A serine at the start of a helix marks this site on a bacterial acyl carrier protein. Proteins of this family carry growing acyl chains on a cofactor attached to a conserved serine. The binder is a nanobody, numbered sequentially along its chain rather than by an antibody scheme.

Target: MTNLTRDDVLQTVRRLIVEVVGDDLDMTGPIELATSFGRDLELESIEFVALAEKLQQHYGDAVDFTAWLADKDLDEIIALTVGDLVEYIAACRS

Starting nanobody: EVQLVESGGGLVQAGDSLRLSCTASGRISSSYLVAWFRQAPGKEREFVSVILAALGITDYADSVRGRFSISADSAKNTVYLQMNSLKPEDTAVYYCAVTSRGLFFNTRREGVYDHWGQGTQVTVSS

Folding the sequences together gives this model.
């Protein structure tokens, strides 16, 4: 997996997070691979679902977020980071 | 404001099955977490099961895993708890609860849930 592929995915994930959360990026700090959806972004369930829907629409049949999440136990879902999402998407595209 | 109504409770014998329903008076989005909790006499309310239908996420308490199944019917605005192989220790008032916020918190904790039903009694005799 090349860094360019991950960088492209990260930029898309950042943009879609901003679309879901709203304009106040300065209050949340920079969104990086280590950024936690729960601890750092404090996403609500409906916001995370909206993000997954936007990503599914963007990447089409290359990804399946429902299948990816269904294999995880709840502790793994609670601990999800932006990096986990980027790695999944990048792996699906390669 | 969401109002939740549980139904399907009753008196059954050990080994029987029951299906509980939780129907919302307002819209419950498939993006909400919907959970079942139960409270036996003299005990604290405990987690039973949870669903986030939009992403296919489910979880179960160890005491019910393999016997109980949670599902949703978005067209009917209803979440179901199918309870098979019932035991006397399953006797309790069963509550449904909902939150839009809780996925990244411990969803087994009752404090995560914003709205609760009034409960339905399940009694399992030997």
């Amino acid at each position: 997996m090349t860094n360019l592929t991950r960088d492209d995915v990260l930029q898309t994930v950042r943009r879609l997070i901003v679309e879901v959360v709203g304009d106040d990026l300065d209050m949340t700090g920079p969104i990086e691979l280590a950024t936690s959806f729960g601890r750092d972004l404090e996403l609500e369930s409906i916001e995370f679902v909206a993000l997954a829907e936007k990503l599914q629409q963007h990447y089409g049949d290359a990804v399946d977020f429902t299948a990816w999440l269904a294999d995880k136990d709840l502790d793994e879902i609670i601990a999800l980071t932006v990096g986990d999402l980027v790695e999944y998407i990048a792996a699906c595209r390669s | 404001e969401v109002q939740l109504v549980e139904s399907g409770g009753g008196l059954v014998q050990a080994g029987d099955s029951l299906r509980l329903s939780c129907t919302a008076s307002g819209r419950i989005s498939s993006s909400y977490l919907v959970a079942w909790f139960r409270q036996a006499p003299g005990k604290e309310r405990e987690f039973v099961s949870v669903i986030l239908a939009a992403l296919g996420i489910t979880d179960y308490a160890d005491s019910v895993r393999g016997r109980f199944s949670i599902s949703a019917d978005s067209a009917k605005n209803t979440v179901y708890l199918q309870m098979n192989s019932l035991k006397p220790e399953d006797t309790a008032v069963y509550y449904c609860a909902v939150t839009s916020r809780g996925l990244f918190f411990n969803t087994r904790r009752e404090g995560v849930y914003d709205h609760w039903g009034q409960g339905t009694q399940v009694t399992v005799s030997s």

All structures and binding effects here are computed predictions, not experimental findings.

The target's Ser45 initially hydrogen-bonds to the nanobody's CDR3 backbone. Around it lies a largely hydrophobic surface including Ile46, Phe48, Val49, Leu74, Ile77 and Ile78. Each trial mutates the nanobody's working design, the best so far, and is compared with it. Mutations are dropped unless described as kept.

## Trial 1: L33P, N106D

Leu33 in CDR1 grazes the target's Ser45, and Asn106 in CDR3 grazes its Ile78. Under L33P and N106D, the interface is predicted to become stronger, and both are kept. Pro33 and Asp106 pack against those same partners, while the binder's Leu52 eases off Val49 and its Arg108 gains a salt bridge to Asp75. The loops may be better seated, but neither mutation can be credited alone.

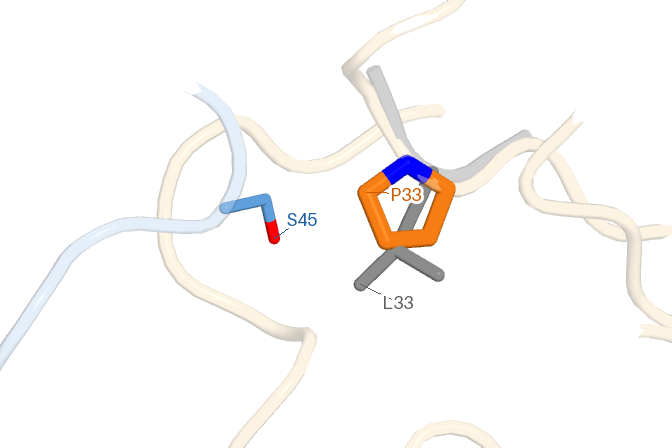
L33P beside Ser45, with the old side chain gray, the new one orange and the target blue. The close-ups each come from a single predicted structure, whose polar contacts are dashed; the description keeps to bonds found in a majority of the models.

## Trial 2: L103H, T107I

In CDR3, Leu103 lies against the target's Ser45, Phe48 and Ile77, and Thr107 brushes Leu74. L103H with T107I seems to leave predicted affinity intact. His103 turns to hydrogen-bond with the target's Glu42 backbone, and Ile107 packs on Leu74. These gains may offset the lost leucine contacts.

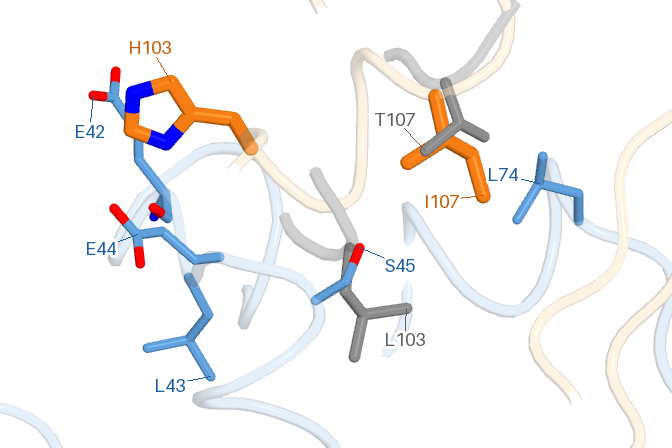
L103H and T107I near target residues Glu42, Ser45 and Leu74, with the old binder overlaid on the new pose.

## Trial 3: L52Y, I57M, S100V, R108G

In CDR2, Leu52 skims the target's Val49 and Ile57 rests on Ile77. In CDR3, Ser100 shares a backbone hydrogen bond with Ser45, and Arg108 contacts Leu74 and Asp75. Predicted binding verdict for these mutations: greatly worsened. No reliable pose emerges, so the cause is uncertain, although glycine cannot maintain a salt bridge.

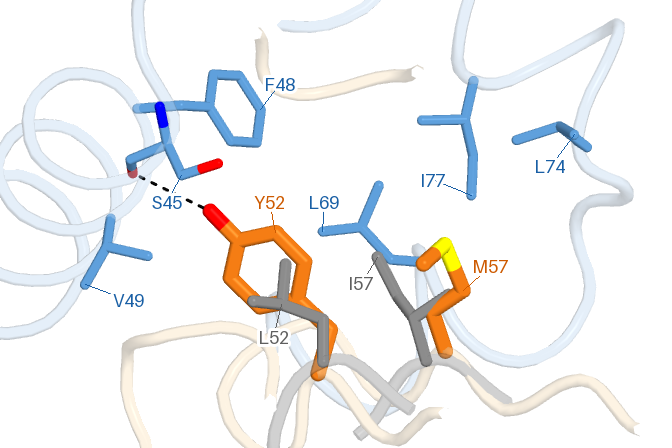
I57M and L52Y near the target's Phe48, Val49 and Ile77.

## Trial 4: L55I

Leu55 in CDR2 nestles among the target's Phe48, Val49 and Leu69. What is modeled here is L55I, and it appears to impair binding severely. Isoleucine keeps the same partners, while a hydrogen bond to Ser45 shifts from the binder's Leu103 to its Ser31. The contacts do not explain so large a loss; branching nearer the backbone may fit poorly.

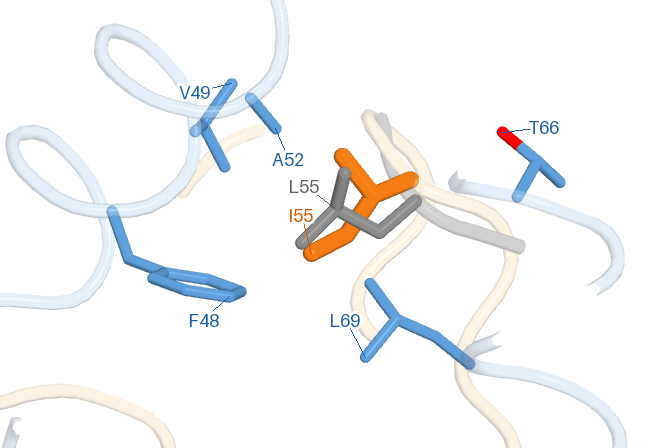
L55I among the target's Phe48, Val49 and Leu69.

## Trial 5: R108T

Arg108 lies along the target's Leu74 and pairs with Asp75. R108T on the binder sends predicted binding down. Threonine hardly reaches Leu74 and forms no salt bridge, suggesting that arginine's length and charge both help.

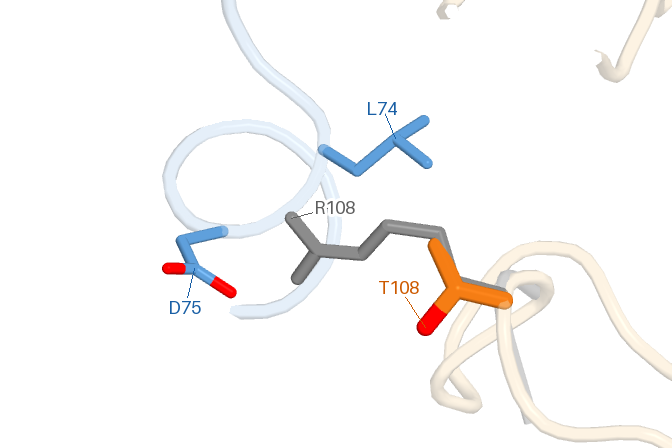
R108T opposite the target's Leu74 and Asp75.

## Trial 6: L103V

Leu103 packs against the target's Ser45, Phe48 and Ile77, and its backbone hydrogen-bonds to Ser45. Under L103V, the modeled interface becomes weaker. Valine holds no lasting contact, probably being too short to reach this patch or, as histidine did, find another partner.

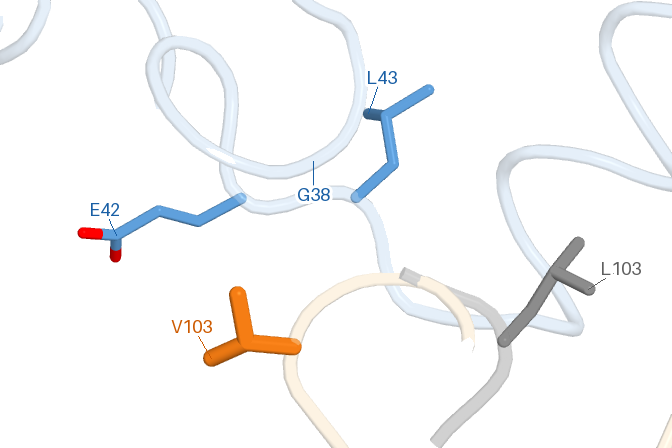
L103V near target residues Gly38, Glu42 and Leu43, with the old binder overlaid on the new pose.

## Trial 7: S31D, I57L

Ser31 in CDR1 touches the target's Ile46 and Val49, and Ile57 touches Ile77. S31D with I57L seems to diminish predicted affinity. Asp31 gains a backbone hydrogen bond to Ser45 but leaves Val49, and Leu57 adds Leu69. The binder's Leu103 loses Phe48 and its bond to Ser45. A charge beside hydrophobic residues may be costly, though either mutation could be responsible.

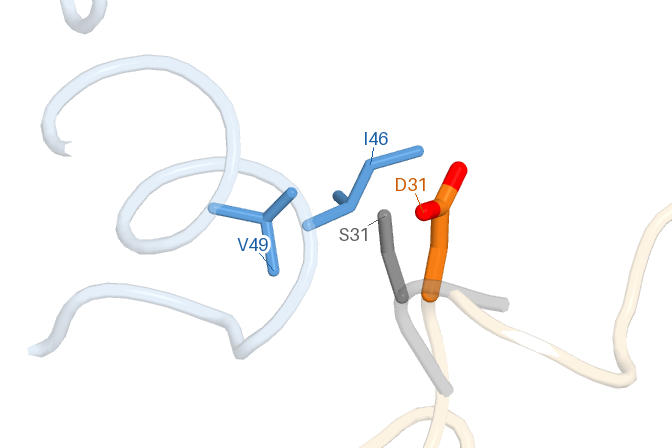
S31D beside the target's Ile46 and Val49.

## Trial 8: L52F, R108K

Leu52 only skims the target's Val49, while Arg108 engages Leu74 and Asp75. Computed binding verdict for L52F with R108K: much worsened. Phe52 packs on Ser45 and Val49, and Lys108 retains Leu74 but loses the salt bridge despite its charge. That loss or crowding by the ring could be to blame.

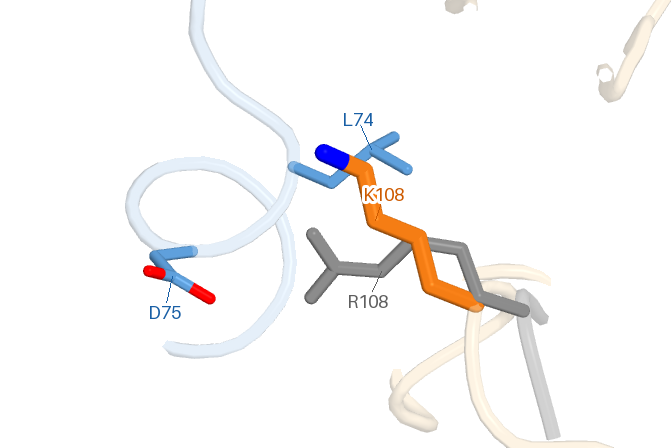
R108K opposite the target's Leu74 and Asp75.

## Trial 9: S29I, S31G, V34M, D106L

In CDR1, Ser29 grazes the target's Ile46, Ser31 meets Ile46 and Val49, and Val34 makes no steady contact. Asp106 rests on Ile78. Modeled together, these mutations appear to impair binding. Gly31 barely reaches the target, the other new residues hold no contact, and the Arg108 salt bridge disappears. A generally looser fit is the likely cost.

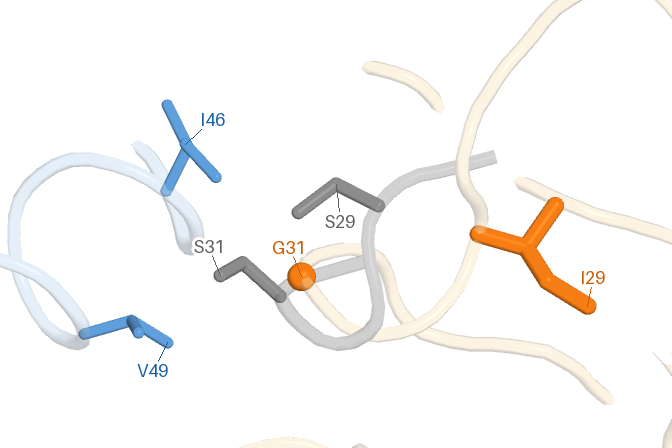
S31G and S29I near the target's Ile46 and Val49.

## Trial 10: F104Y

Phe104 in CDR3 sits in a pocket formed by the target's Phe37, Gly38, Leu43, Phe48, Ile77 and Ile78. F104Y on the binder sends predicted binding sharply down. Tyrosine keeps only Gly38. The hydrophobic pocket probably offers its hydroxyl neither room nor a partner.

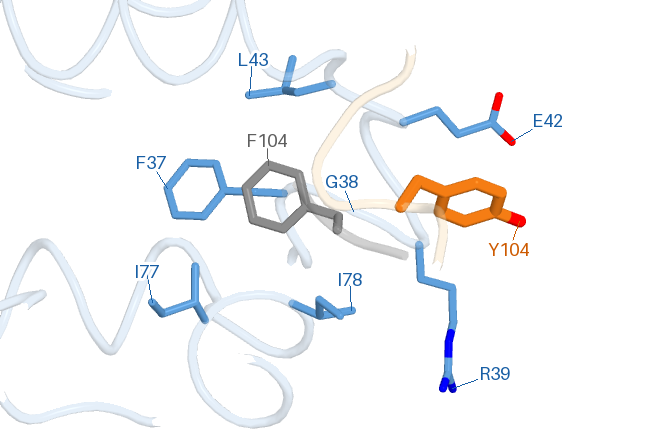
F104Y with the target's Phe37, Gly38, Leu43, Ile77 and Ile78.

## Trial 11: T107P

Thr107 makes only glancing contact with the target's Leu74. Under T107P, the interface is predicted to become stronger, and the mutation is kept. Proline packs on Leu74, and the Ser45 hydrogen bond moves from the binder's Leu103 to its Ser31. The ring likely supplies a nonpolar surface while stiffening CDR3.

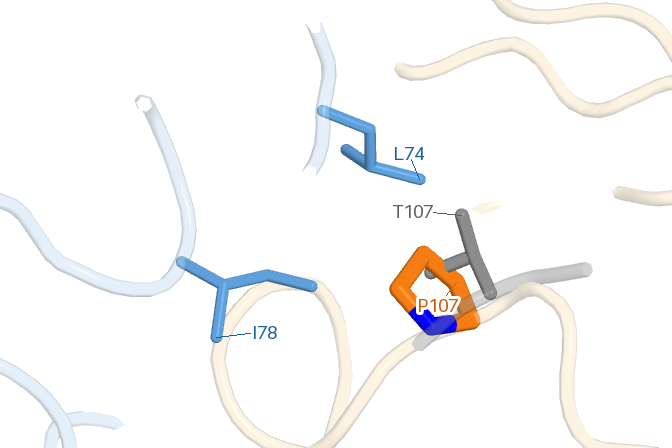
T107P beside the target's Leu74 and Ile78.

## Trial 12: S31A, Y32K, D59L, R108Y

Ser31 bonds to the target's Ser45 and touches Ile46 and Val49, and Tyr32 leans on Ile46. Asp59 in CDR2 and Arg108 both touch Leu74, with Arg108 also pairing with Asp75. The combination seems to diminish predicted affinity greatly. The replacements keep their packing partners, but the hydrogen bond and salt bridge vanish, and the binder's Leu103 leaves Phe48. No single cause can be isolated.

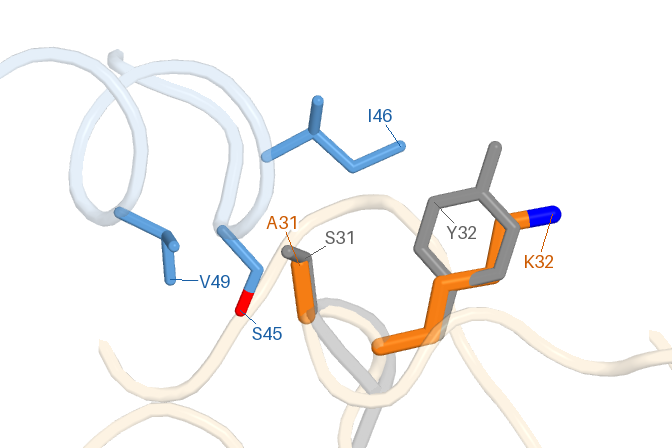
S31A and Y32K near the target's Ser45, Ile46 and Val49.

## Trial 13: G56Q

Gly56 in CDR2 just brushes the target's Thr66. Predicted binding verdict for G56Q: steady. Glutamine packs on Thr66, but this peripheral contact apparently adds little.

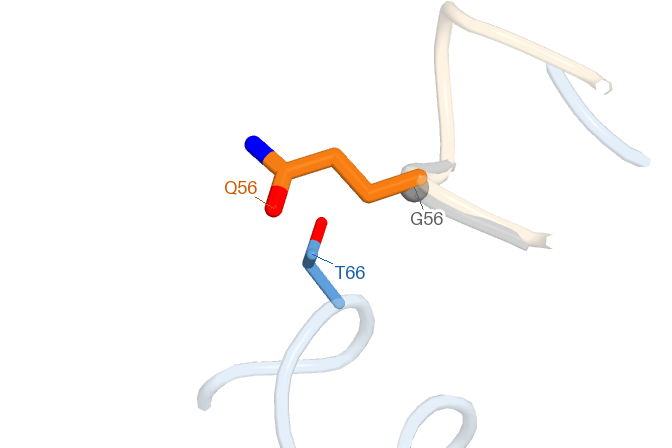
G56Q beside the target's Thr66.

## Trial 14: S31N

Ser31 touches the target's Ile46 and Val49 and bonds through its backbone to Ser45. In the model, S31N appears to impair binding. Asparagine keeps the packing, while the hydrogen bond returns to the binder's Leu103. A larger polar group may sit poorly against these nonpolar residues, consistent with the S31D trial.

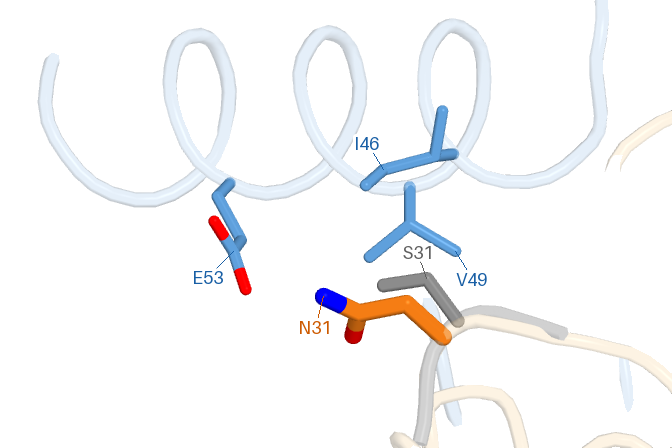
S31N near the target's Ile46, Val49 and Glu53.

## Trial 15: R108Y

Arg108 still spans the target's Leu74 and Asp75. R108Y on the binder takes predicted binding down. Tyrosine packs on Leu74 and hydrogen-bonds to Asp75, while the binder's Leu103 slips off Phe48 and Ile77. A neutral hydrogen bond seems a poor substitute for the salt bridge.

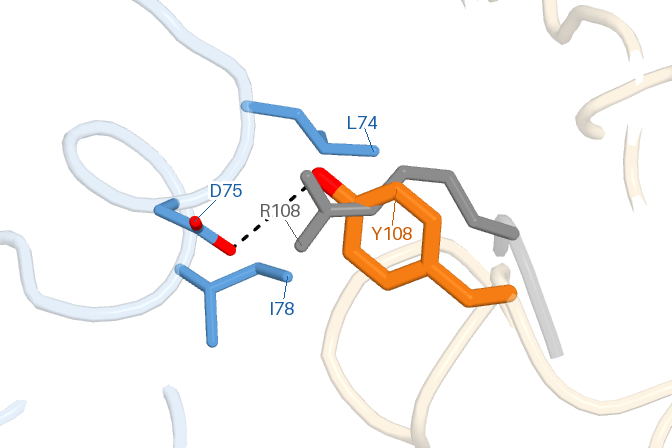
R108Y near the target's Leu74, Asp75 and Ile78.

## Trial 16: L55M, L103W

Leu55 contacts the target's Phe48, Val49 and Leu69, and Leu103 contacts Phe48 and Ile77. Under L55M and L103W, the modeled interface becomes far weaker. Met55 reaches Ala52 and Phe65, while Trp103 moves to Leu74 and bonds to Ser45 through its backbone. Both abandon Phe48, which may explain the loss.

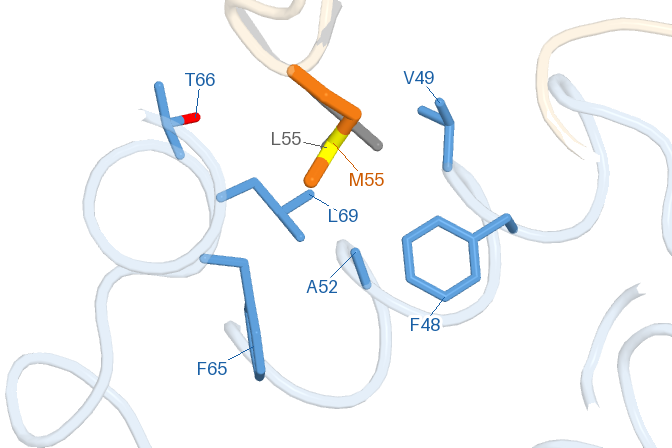
L55M among the target's Phe48, Val49, Ala52, Phe65 and Leu69.

## Trial 17: S29F, V50A, L52I, D59Y

Ser29 has no lasting contact. In CDR2, Val50 grazes the target's Leu74, Leu52 now packs on Val49, and Asp59 on Leu74. These mutations seem to diminish predicted affinity severely. Of the new residues, only Tyr59 touches the target, at Leu74. The binder's Ile57 leaves Ile77 and the Arg108 salt bridge breaks, suggesting a disturbance that spreads beyond CDR2.

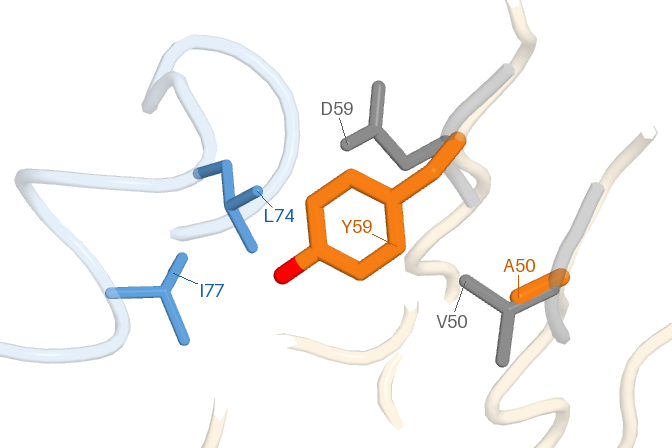
D59Y and V50A near the target's Leu74 and Ile77.

## Trial 18: S31A, T58I, F105D, D114A

Ser31 contacts the target's Ser45, Ile46 and Val49, and Phe105 in CDR3 grazes Glu42 and Leu43. Thr58 and Asp114 make no steady contact. Predicted binding verdict for the set: improved, and all are kept. Ala31 stays on Ile46 and Val49, the Ser45 hydrogen bond returns to the binder's Leu103, and the other new residues stay clear of the target. Alanine may suit this nonpolar spot, but the contacts do not explain the gain.

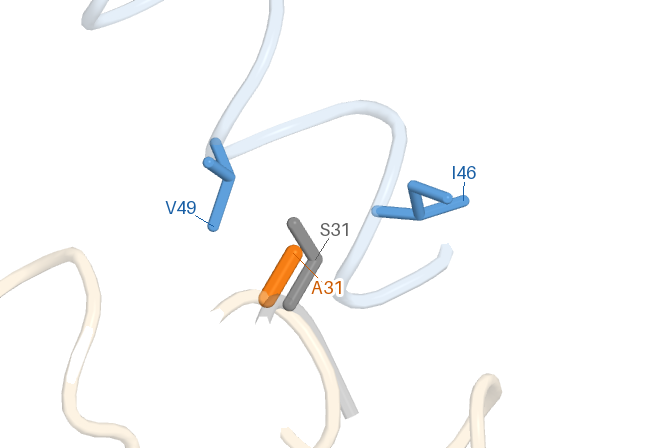
S31A beside the target's Ile46 and Val49.

## The resulting design

The best design carries S31A, L33P, T58I, F105D, N106D, T107P and D114A. It is predicted to bind far better than the starting nanobody, with a confidently modeled interface.

Final nanobody: EVQLVESGGGLVQAGDSLRLSCTASGRISSAYPVAWFRQAPGKEREFVSVILAALGIIDYADSVRGRFSISADSAKNTVYLQMNSLKPEDTAVYYCAVTSRGLFDDPRREGVYAHWGQGTQVTVSS

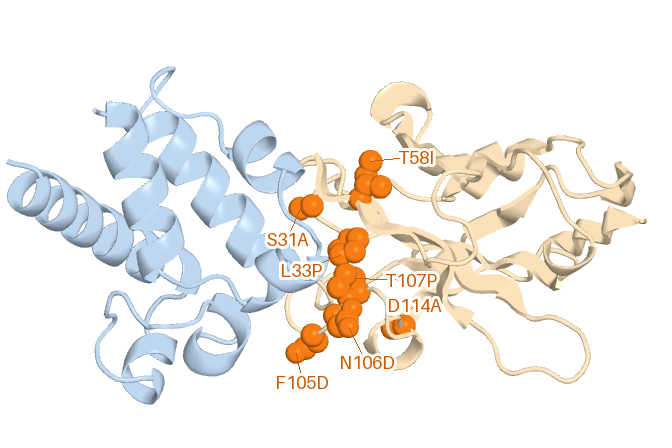
The final complex, with the target pale blue, the binder pale orange and side chains that differ from the start as orange spheres.

## What this target wants

The predictions favor closely fitted hydrophobic side chains on the binder: Phe104 in the pocket lined by the target's Phe37, Leu43, Phe48 and Ile78, with Leu55 and Leu103 both against Phe48. The CDR3 backbone hydrogen-bonds to the target's Ser45. At the edge, the models prefer Pro107 against Leu74 and Arg108 paired with Asp75. Binder position 31 appears to want serine or alanine beside Ile46 and Val49. Pro33 and Asp106 are supported only as a pair.

The predictions argue against a hydroxyl on the ring at 104, isoleucine at 55, valine at 103, larger polar residues at 31 and any of the tested replacements for Arg108. Even conservative swaps can be costly here, and an added contact does not guarantee better predicted binding.